User: The target is the DRBM domain of Spiroplasma citri Ribonuclease 3: DYKTELQEFLQAGDARTLEYKLIKESQPLEGNRVLYTVVAEIGGIRYGEGCGYTHKEAEQLAARDALQKLAT

The starting nanobody, numbered sequentially along its chain: QVQLQESGGGLVQPGGSLRLSCAASGDTSSINVVGWYRQAPGHQRELVAVKILETVELYTESVKGRFTISRDNARKMVYLQMNSLKPEDTAVYYCNARSVRIRGGRPELYNYWGQGTQVTVSS

Folding the sequences together gives this model.
């Protein structure tokens, strides 16, 4: 669970400033699915971005992207 | 300060295996990311694998399923198990340790690198 791992990676104070914000919804795609784009922000600074067909999926991918950028 | 020393490189035939070791010394208490990078002649250093804390592992696509990163905190060791080696894997492999902290939303980063160990895959 990348959201949990990102929270554990952060120090307690900065973990409380972790927010996931929806920044884009696609027009309906095949099967009337909507693609959501979410960013992970820490202290108001964008660290990761992810896309998925649910808010939860997009958030997990945003957390993964943030972890990758912080770790590499 | 953290010092890193790699070992385990060498010459191996295609399809063979090697296990790289990285010994860490100094104060490793703040290290929350470990990894392996490689550099072939004429190329920039590229990511091979990273391990974040005890659980998250990320690999470059060309090594997925063949390479495994692991960490032994008690012994202060980082390993890279390399199986099914290909000539394209020929490079100098570098151990990396990072201390990554976020303070007030800003990253505070310390990087430590080893000297590298040569891996040559040749028939």
């Amino acid at each position: 669970d990348y959201k949990t791992e990102l929270q554990e990676f952060l120090q307690a104070g900065d973990a409380r400033t972790l927010e996931y914000k929806l920044i884009k919804e696609s027009q309906p795609l095949e099967g009337n699915r909507v693609l959501y784009t979410v960013v992970a922000e820490i202290g108001g600074i964008r660290y990761g971005e992810g896309c998925g067909y649910t808010h939860k999926e997009a958030e997990q991918l945003a957390a993964r992207d943030a972890l990758q950028k912080l770790a590499t | 300060q953290v010092q890193l020393q790699e070992s385990g490189g060498g010459l191996v035939q295609p399809g063979g295996s090697l296990r790289l070791s990285c010994a860490a010394s100094g104060d490793t208490s703040s290290i929350n990311v470990v990894g392996w990078y490689r550099q072939a002649p004429g190329h920039q250093r590229e990511l091979v694998a990273v391990k974040i804390l005890e659980t998250v592992e990320l690999y470059t696509e060309s090594v997925k399923g063949r390479f495994t990163i692991s960490r032994d905190n008690a012994r202060k060791m980082v390993y890279l198990q390399m199986n099914s080696l290909k000539p394209e894997d020929t490079a100098v492999y570098y151990c990396n340790a990072r201390s990554v902290r976020i303070r007030g939303g800003r990253p505070e980063l310390y990087n430590y690198w080893g000297q590298g160990t040569q891996v040559t895959v040749s028939s």

Model: All structures and binding outcomes here are computed predictions, not measurements.

User: Tighter or looser binding after T55->K in the binder's CDR2?

Model: Tighter, in the prediction. T55 hydrogen-bonds to the target's helical E5, whereas K55 rests against it. A long, positive side chain plausibly suits this acidic spot, though no salt bridge appears in this model. K55 is carried forward.

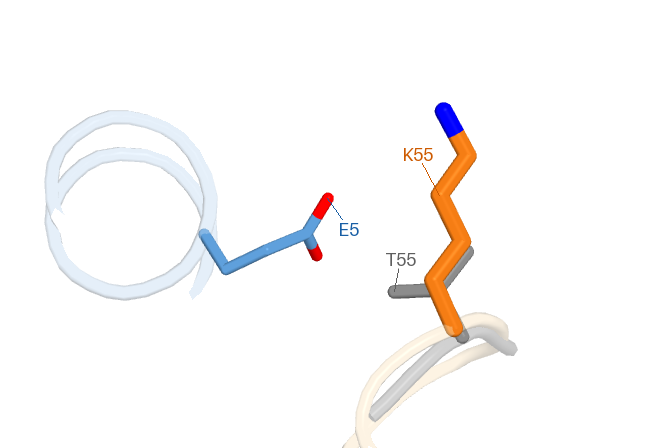
T55->K beside target E5, with the old side chain gray, the new one orange and target residues blue. Only one of the repeated predictions is pictured each time, with dashes for its possible hydrogen bonds; the text counts only contacts that most of the models share.

User: Compared with the running best, does R98->H, R101->N, G104->N and P107->I, all in CDR3, improve binding?

Model: No, predicted binding declines sharply. H98 keeps the hydrogen bond to the backbone of target A71 but loses target T72. N101 adds a hydrogen bond to target Q11, N104 keeps the backbone bond to target D14, and I107 settles against target Y47 and L70. These contacts don't explain so large a drop, and the design is set aside.

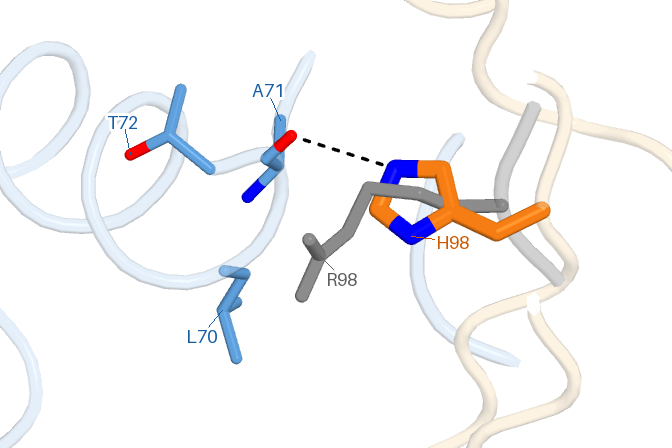
R98->H near target L70, A71 and T72.

User: Do L53->V and V56->P in CDR2, with I102->S and R103->M in CDR3, give the target a stronger partner?

Model: No, a far weaker one is predicted, with no reliable placement on the target. In the running best, L53 lies on target E8 and F9, V56 on Y2 and E5, and I102 among L10, D14, I42, Y47 and L70, while R103 only grazes D14. Serine in that mostly greasy patch or proline's backbone constraint could each be costly, but neither is tested alone.

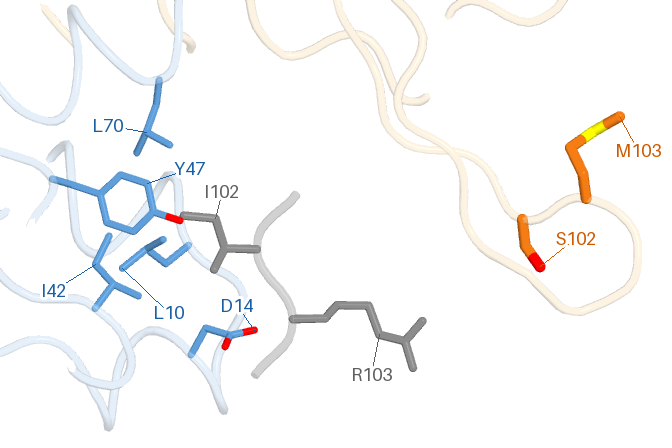
I102->S and R103->M overlaid on the earlier pose, with target L10, D14, I42, Y47 and L70.

User: Does N32->Y in CDR1 make the binder less effective?

Model: Yes, much less effective, by the modelling. N32 sits against target F9, and with tyrosine there the complex has no dependable arrangement. The likely inference is that a bulky ring doesn't fit at this edge of F9, so N32 stays.

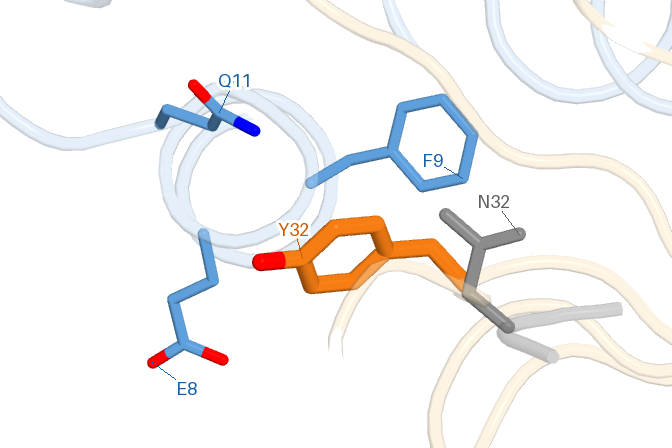
N32->Y near target E8, F9 and Q11.

User: Are L58->F in CDR2 and I102->V in CDR3 likely to hurt the interaction?

Model: No, they are expected to help. L58 touches target Q68, while F58 spreads along that helix over R64, L67 and Q68, and binder V56 also reaches L67. The shorter V102 keeps target L10, D14 and L70 but gives up I42 and Y47, and binder R98 loses its packing against A71. The ring's broader coverage may account for the gain, though the mutations come together. Both enter the running best.

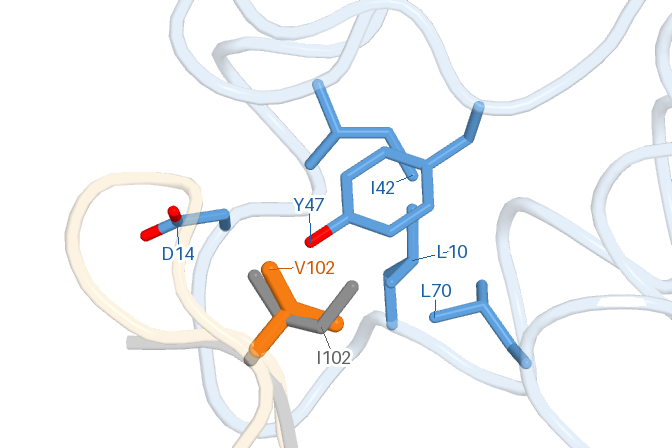
I102->V among target L10, D14, I42, Y47 and L70.

User: With the reversal V102->I, does the binder still hold onto the target as well?

Model: Yes, about as well in the prediction. Isoleucine recovers target I42 and Y47 without a clear benefit, so either branched hydrophobic residue seems to serve. That points to F58 as the source of the previous gain. V102 stays.

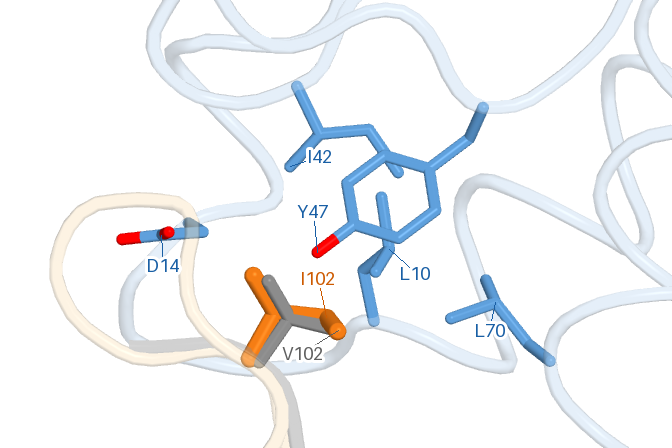
V102->I among target L10, D14, I42, Y47 and L70.

User: Tighter or looser after I52->L and L53->K in CDR2?

Model: Far looser, as modelled, and the binder docks differently. I52 lies on target F9, L67 and A71, but L52 ends up by L10, I42, Y47 and L70. K53 leaves E8 and F9 and only brushes Y47, K69 and L70. The original pair seems to help seat the loop on F9, and it is kept.

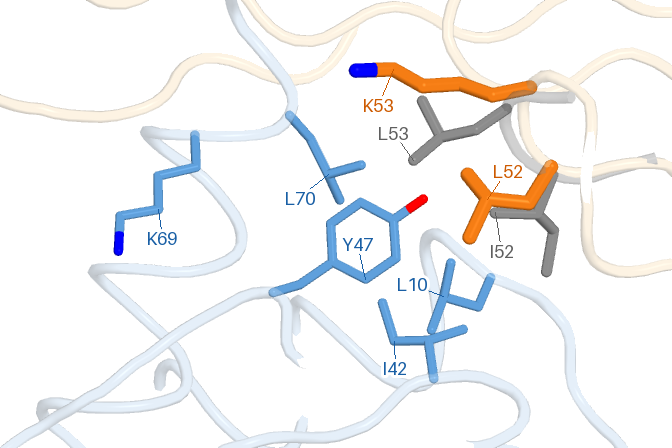
I52->L and L53->K with the binders overlaid, near target L10, I42, Y47, K69 and L70.

User: Does binding improve over the running best with I52->Y and V56->F in CDR2, plus R98->F and V100->F in CDR3?

Model: No, computed binding falls steeply, and no convincing complex forms. Binder I52 and V100 both press on target F9, V56 meets Y2, E5 and L67, and R98 hydrogen-bonds to the A71 backbone. So many rings probably overcrowd a surface fitted by compact side chains, and phenylalanine cannot make arginine's bond. The design is dropped.

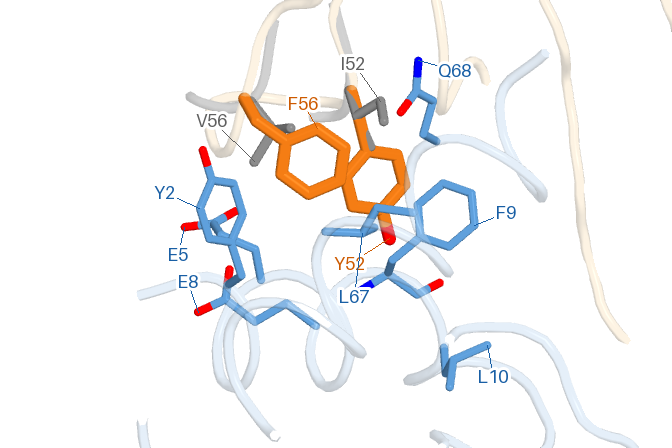
I52->Y and V56->F overlaid on the earlier pose, with target Y2, E5, E8, F9, L10, L67 and Q68.

User: Does L53->K in CDR2, with V102->T, R103->T and G105->Y in CDR3, make a stronger partner?

Model: No, a much weaker one, the models say. K53 stays on target F9 and bonds to the E8 backbone, T102 and T103 hydrogen-bond to D14, and binder K55 gains a salt bridge to E5. However, T102 loses target L70, and V56 loses Y2 and L67. Y105 leans on target I45, forfeiting glycine's backbone bonds to D14 and Y47. The new polar contacts apparently cannot repay those losses, and none of the mutations is kept.

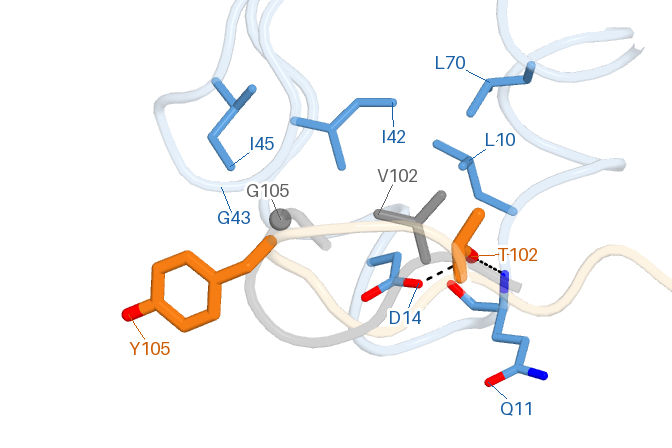
V102->T and G105->Y near target L10, Q11, D14, I42, G43, I45 and L70.

User: Do L53->N in CDR2 and R101->F in CDR3 leave the binder less effective?

Model: Yes, it is predicted to be less effective. N53 scarcely reaches target E8 and F9, where leucine fits closely, and neither residue at 101 makes a steady contact. Binder N32 loses F9 and V56 loses L67, although V50 gains target T72 and K55 forms a salt bridge with E5. Thinner hydrophobic cover on F9 is a plausible cause, and the running best stands.

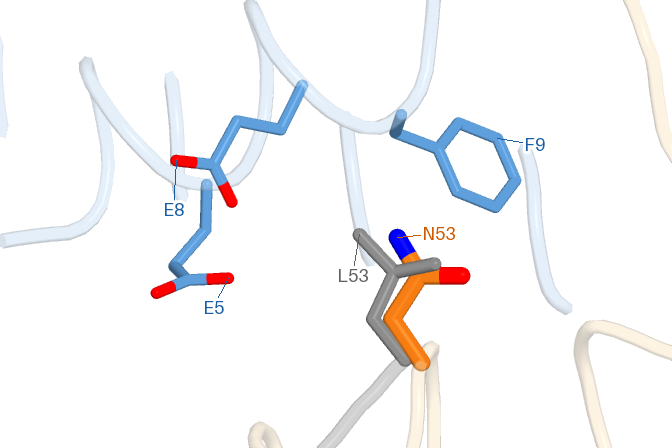
L53->N beside target E5, E8 and F9.

User: Are I52->V and L53->F in CDR2 likely to hurt the interaction?

Model: Yes, the prediction is that they hurt it. Both still touch target F9, but V52 loses L67 and A71, and F53 loses E8. The V50 contact with target T72 and the K55 salt bridge appear again without rescuing the design. Either mutation could be responsible, and the pair is rejected.

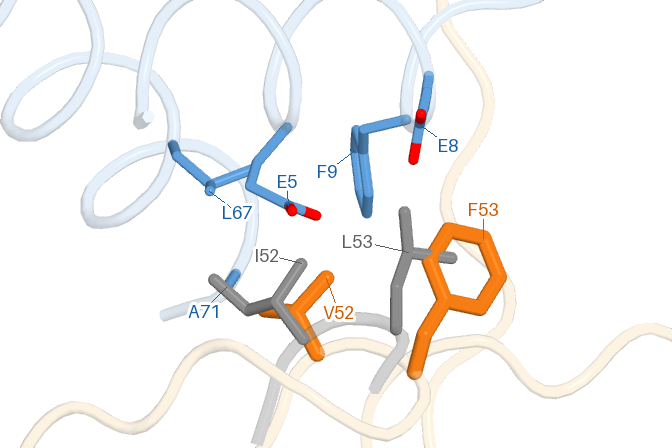
I52->V and L53->F near target E5, E8, F9, L67 and A71.

User: Does the binder hold on as well with F58->G in CDR2 and V100->L, G104->A and G105->S in CDR3?

Model: No, its predicted hold is far poorer, with no settled pose. Glycine removes the ring covering target R64, L67 and Q68, and leucine adds bulk beside F9. Binder G104 and G105 make backbone bonds to the target's D14 and Y47, possibly using shapes that glycine adopts most easily. The causes can't be separated, and the running best is unchanged.

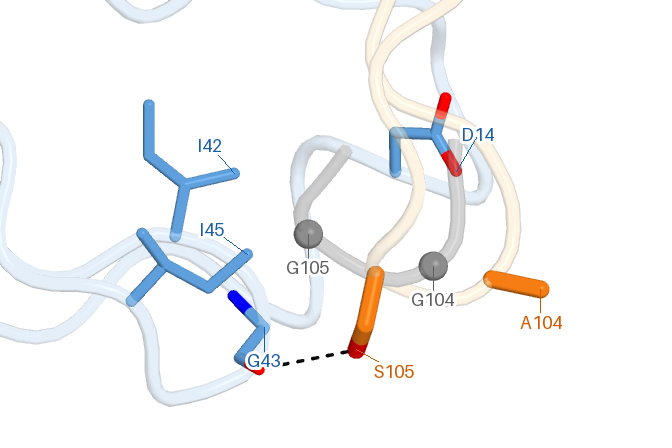
G104->A and G105->S near target D14, I42, G43 and I45.

User: Tighter or looser after I52->V in CDR2, with R98->K, R106->I and N111->D in CDR3?

Model: Tighter, by prediction. V52 again keeps only target F9, and K98 lies against A71 instead of bonding to its backbone. I106 skims target I45 and Y47, much as arginine skims Y47. Position 111 has no steady contact either way, and binder V102 loses its packing on D14. These contacts don't explain the gain, but all four mutations are carried forward. Since valine is acceptable here, F53 becomes the likelier problem in the earlier pairing.

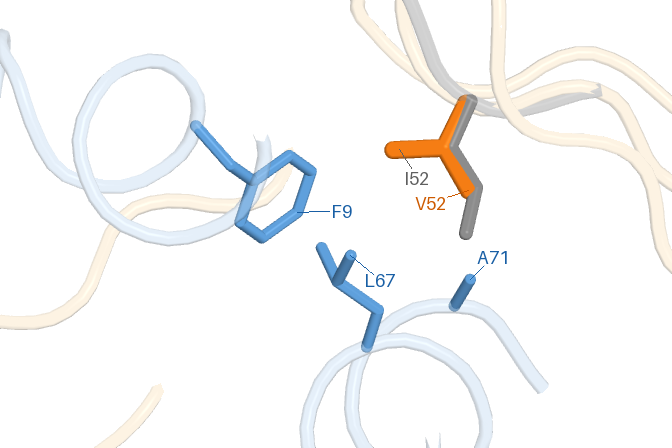
I52->V beside target F9, L67 and A71.

User: Against this running best, do V50->L and V52->A in CDR2 improve binding?

Model: No, modelled binding declines greatly, and the binder finds no clear position. V50 sits just within reach of target A71 and T72, and V52 rests on F9. Alanine may be too short to cover F9, or leucine may crowd the end of the target's helix. Both valines stay.

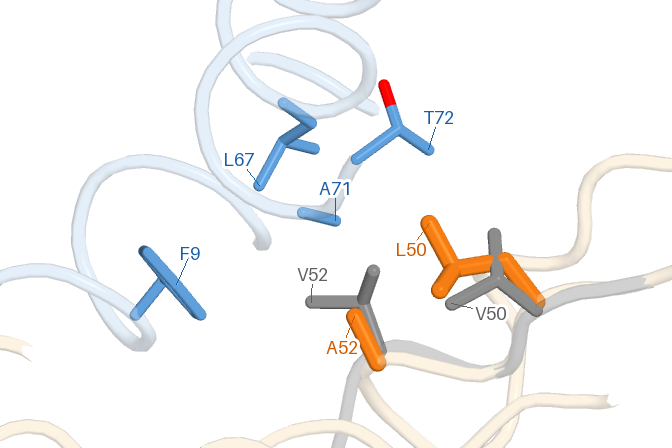
V50->L and V52->A overlaid on the earlier pose, with target F9, L67, A71 and T72.

User: Do V33->Y in CDR1 and G105->A in CDR3 give the target a stronger partner?

Model: No, a far weaker one is expected, again without a trustworthy pose. V33 fits against target F9 and A71, where tyrosine may lack room. Alanine could also disturb the backbone bond from G105 to target Y47. Neither is adopted.

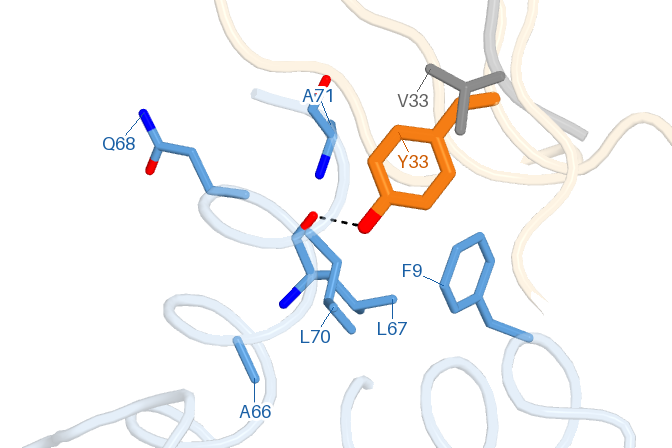
V33->Y near target F9, A66, L67, Q68, L70 and A71.

User: Does the reversal K98->R in CDR3 make the binder less effective?

Model: No, it is computed to be about equally effective. Arginine trades packing on target A71 for the backbone hydrogen bond. Binder V50 also gains target T72, R101 gains Q11, and R103 makes a backbone bond to D14, all without a net benefit. Either long, basic residue seems suitable, so lysine is unlikely to explain the last gain by itself. K98 stays.

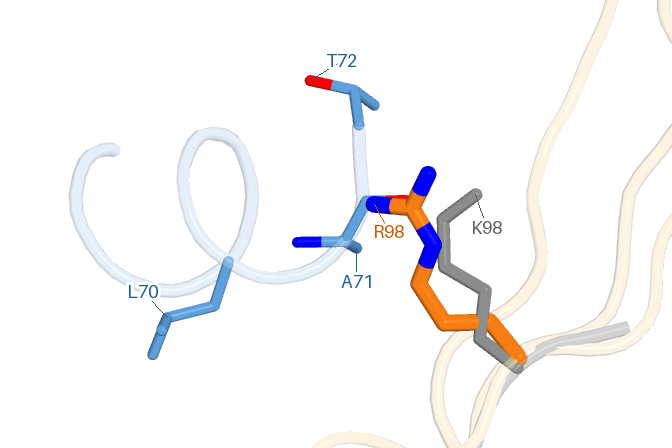
K98->R near target L70, A71 and T72.

User: Is R103->L in CDR3 likely to hurt the interaction?

Model: No, the predicted interaction stays about the same. Arginine only grazes the target's loop at A12 and D14, and leucine grazes D14. The positive charge seems to matter little despite the nearby acid. R103 remains.

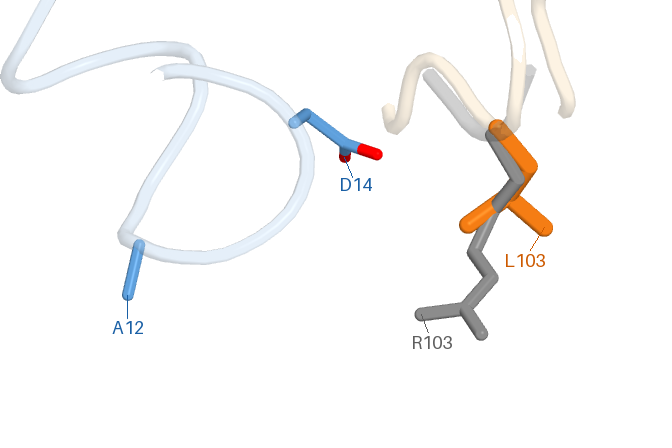
R103->L near target A12 and D14.

User: Does the V33->F variant in CDR1 hold on as well as before?

Model: No, it holds on far less well in the model. F33 keeps target F9 and A71 and adds L70, while binder V50 gains A71 and R103 bonds to D14. But binder V52 loses F9, L53 loses E8, and framework L47 loses T72. The ring appears to wedge its neighbours off the target, which would also fit the tyrosine result. V33 stays.

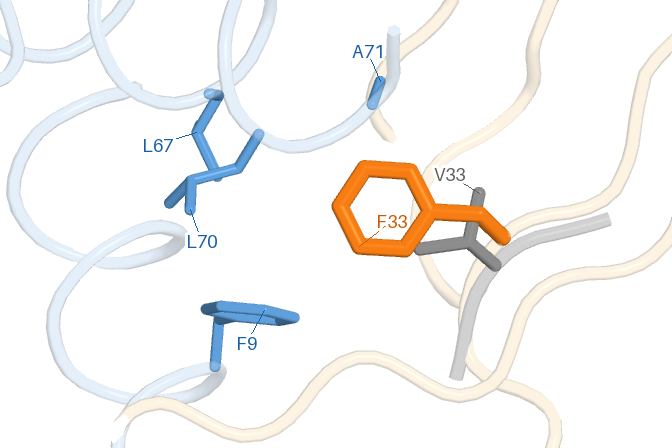
V33->F among target F9, L67, L70 and A71.

User: Tighter or looser after F58->R in CDR2 and I106->L in CDR3?

Model: Much looser, in a different predicted orientation. R58 abandons target R64, L67 and Q68, bonding instead to the Q11 backbone and touching G13. Residue 106 moves from the fringe of target I45 and Y47 to the fringe of Y2. Losing the ring and placing a positive charge beside R64 plausibly dislodges the binder, though the mutation isn't isolated. Neither is kept.

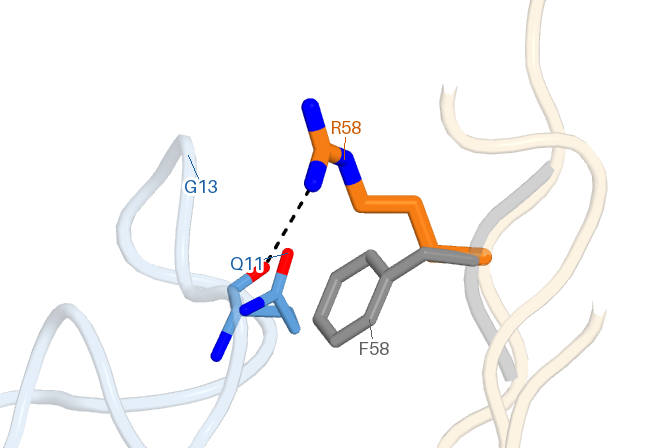
F58->R with the binders overlaid, near target Q11 and G13.

User: Which design is best overall, and what does this target want from a binder?

Model: The best carries I52->V, T55->K, L58->F, R98->K, I102->V, R106->I and N111->D. It is predicted to bind far better than the start, with a confidently modelled interface.

Its sequence: QVQLQESGGGLVQPGGSLRLSCAASGDTSSINVVGWYRQAPGHQRELVAVKVLEKVEFYTESVKGRFTISRDNARKMVYLQMNSLKPEDTAVYYCNAKSVRVRGGIPELYDYWGQGTQVTVSS

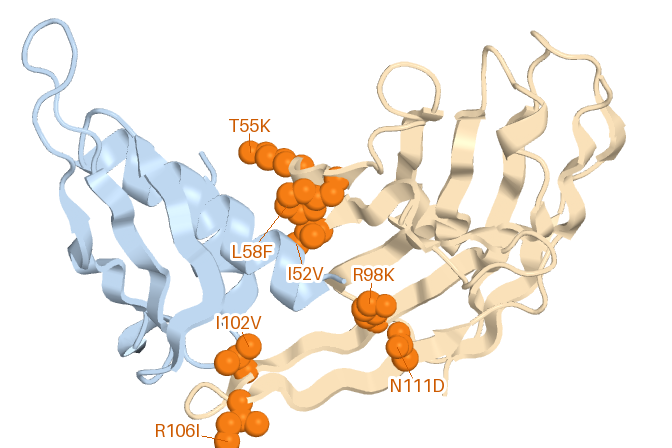
The whole final complex, with the target pale blue, the binder pale orange and side chains that differ from the start as orange spheres.

The predictions favor a close, mostly hydrophobic fit around target F9, supplied by binder N32, V33, valine or isoleucine at 52, L53 and V100. Along the neighbouring helical surface, they favor lysine at 55 by target E5, V56 against Y2, E5 and L67, and phenylalanine at 58 across R64, L67 and Q68.

In CDR3, lysine or arginine at 98 suits target A71, and valine or isoleucine at 102 suits L10 and L70. The best design keeps G104 and G105, whose backbones bond to target D14 and Y47, though these glycines are only ever changed alongside other residues. Position 103 tolerates leucine as well as arginine.

The clearest thing to avoid is an aromatic ring at 32 or 33. Designs that replace L53, lose F58 or make 102 polar also fare worse in the predictions, always with other mutations present. Extra hydrogen bonds or salt bridges do not appear to make up for lost hydrophobic packing.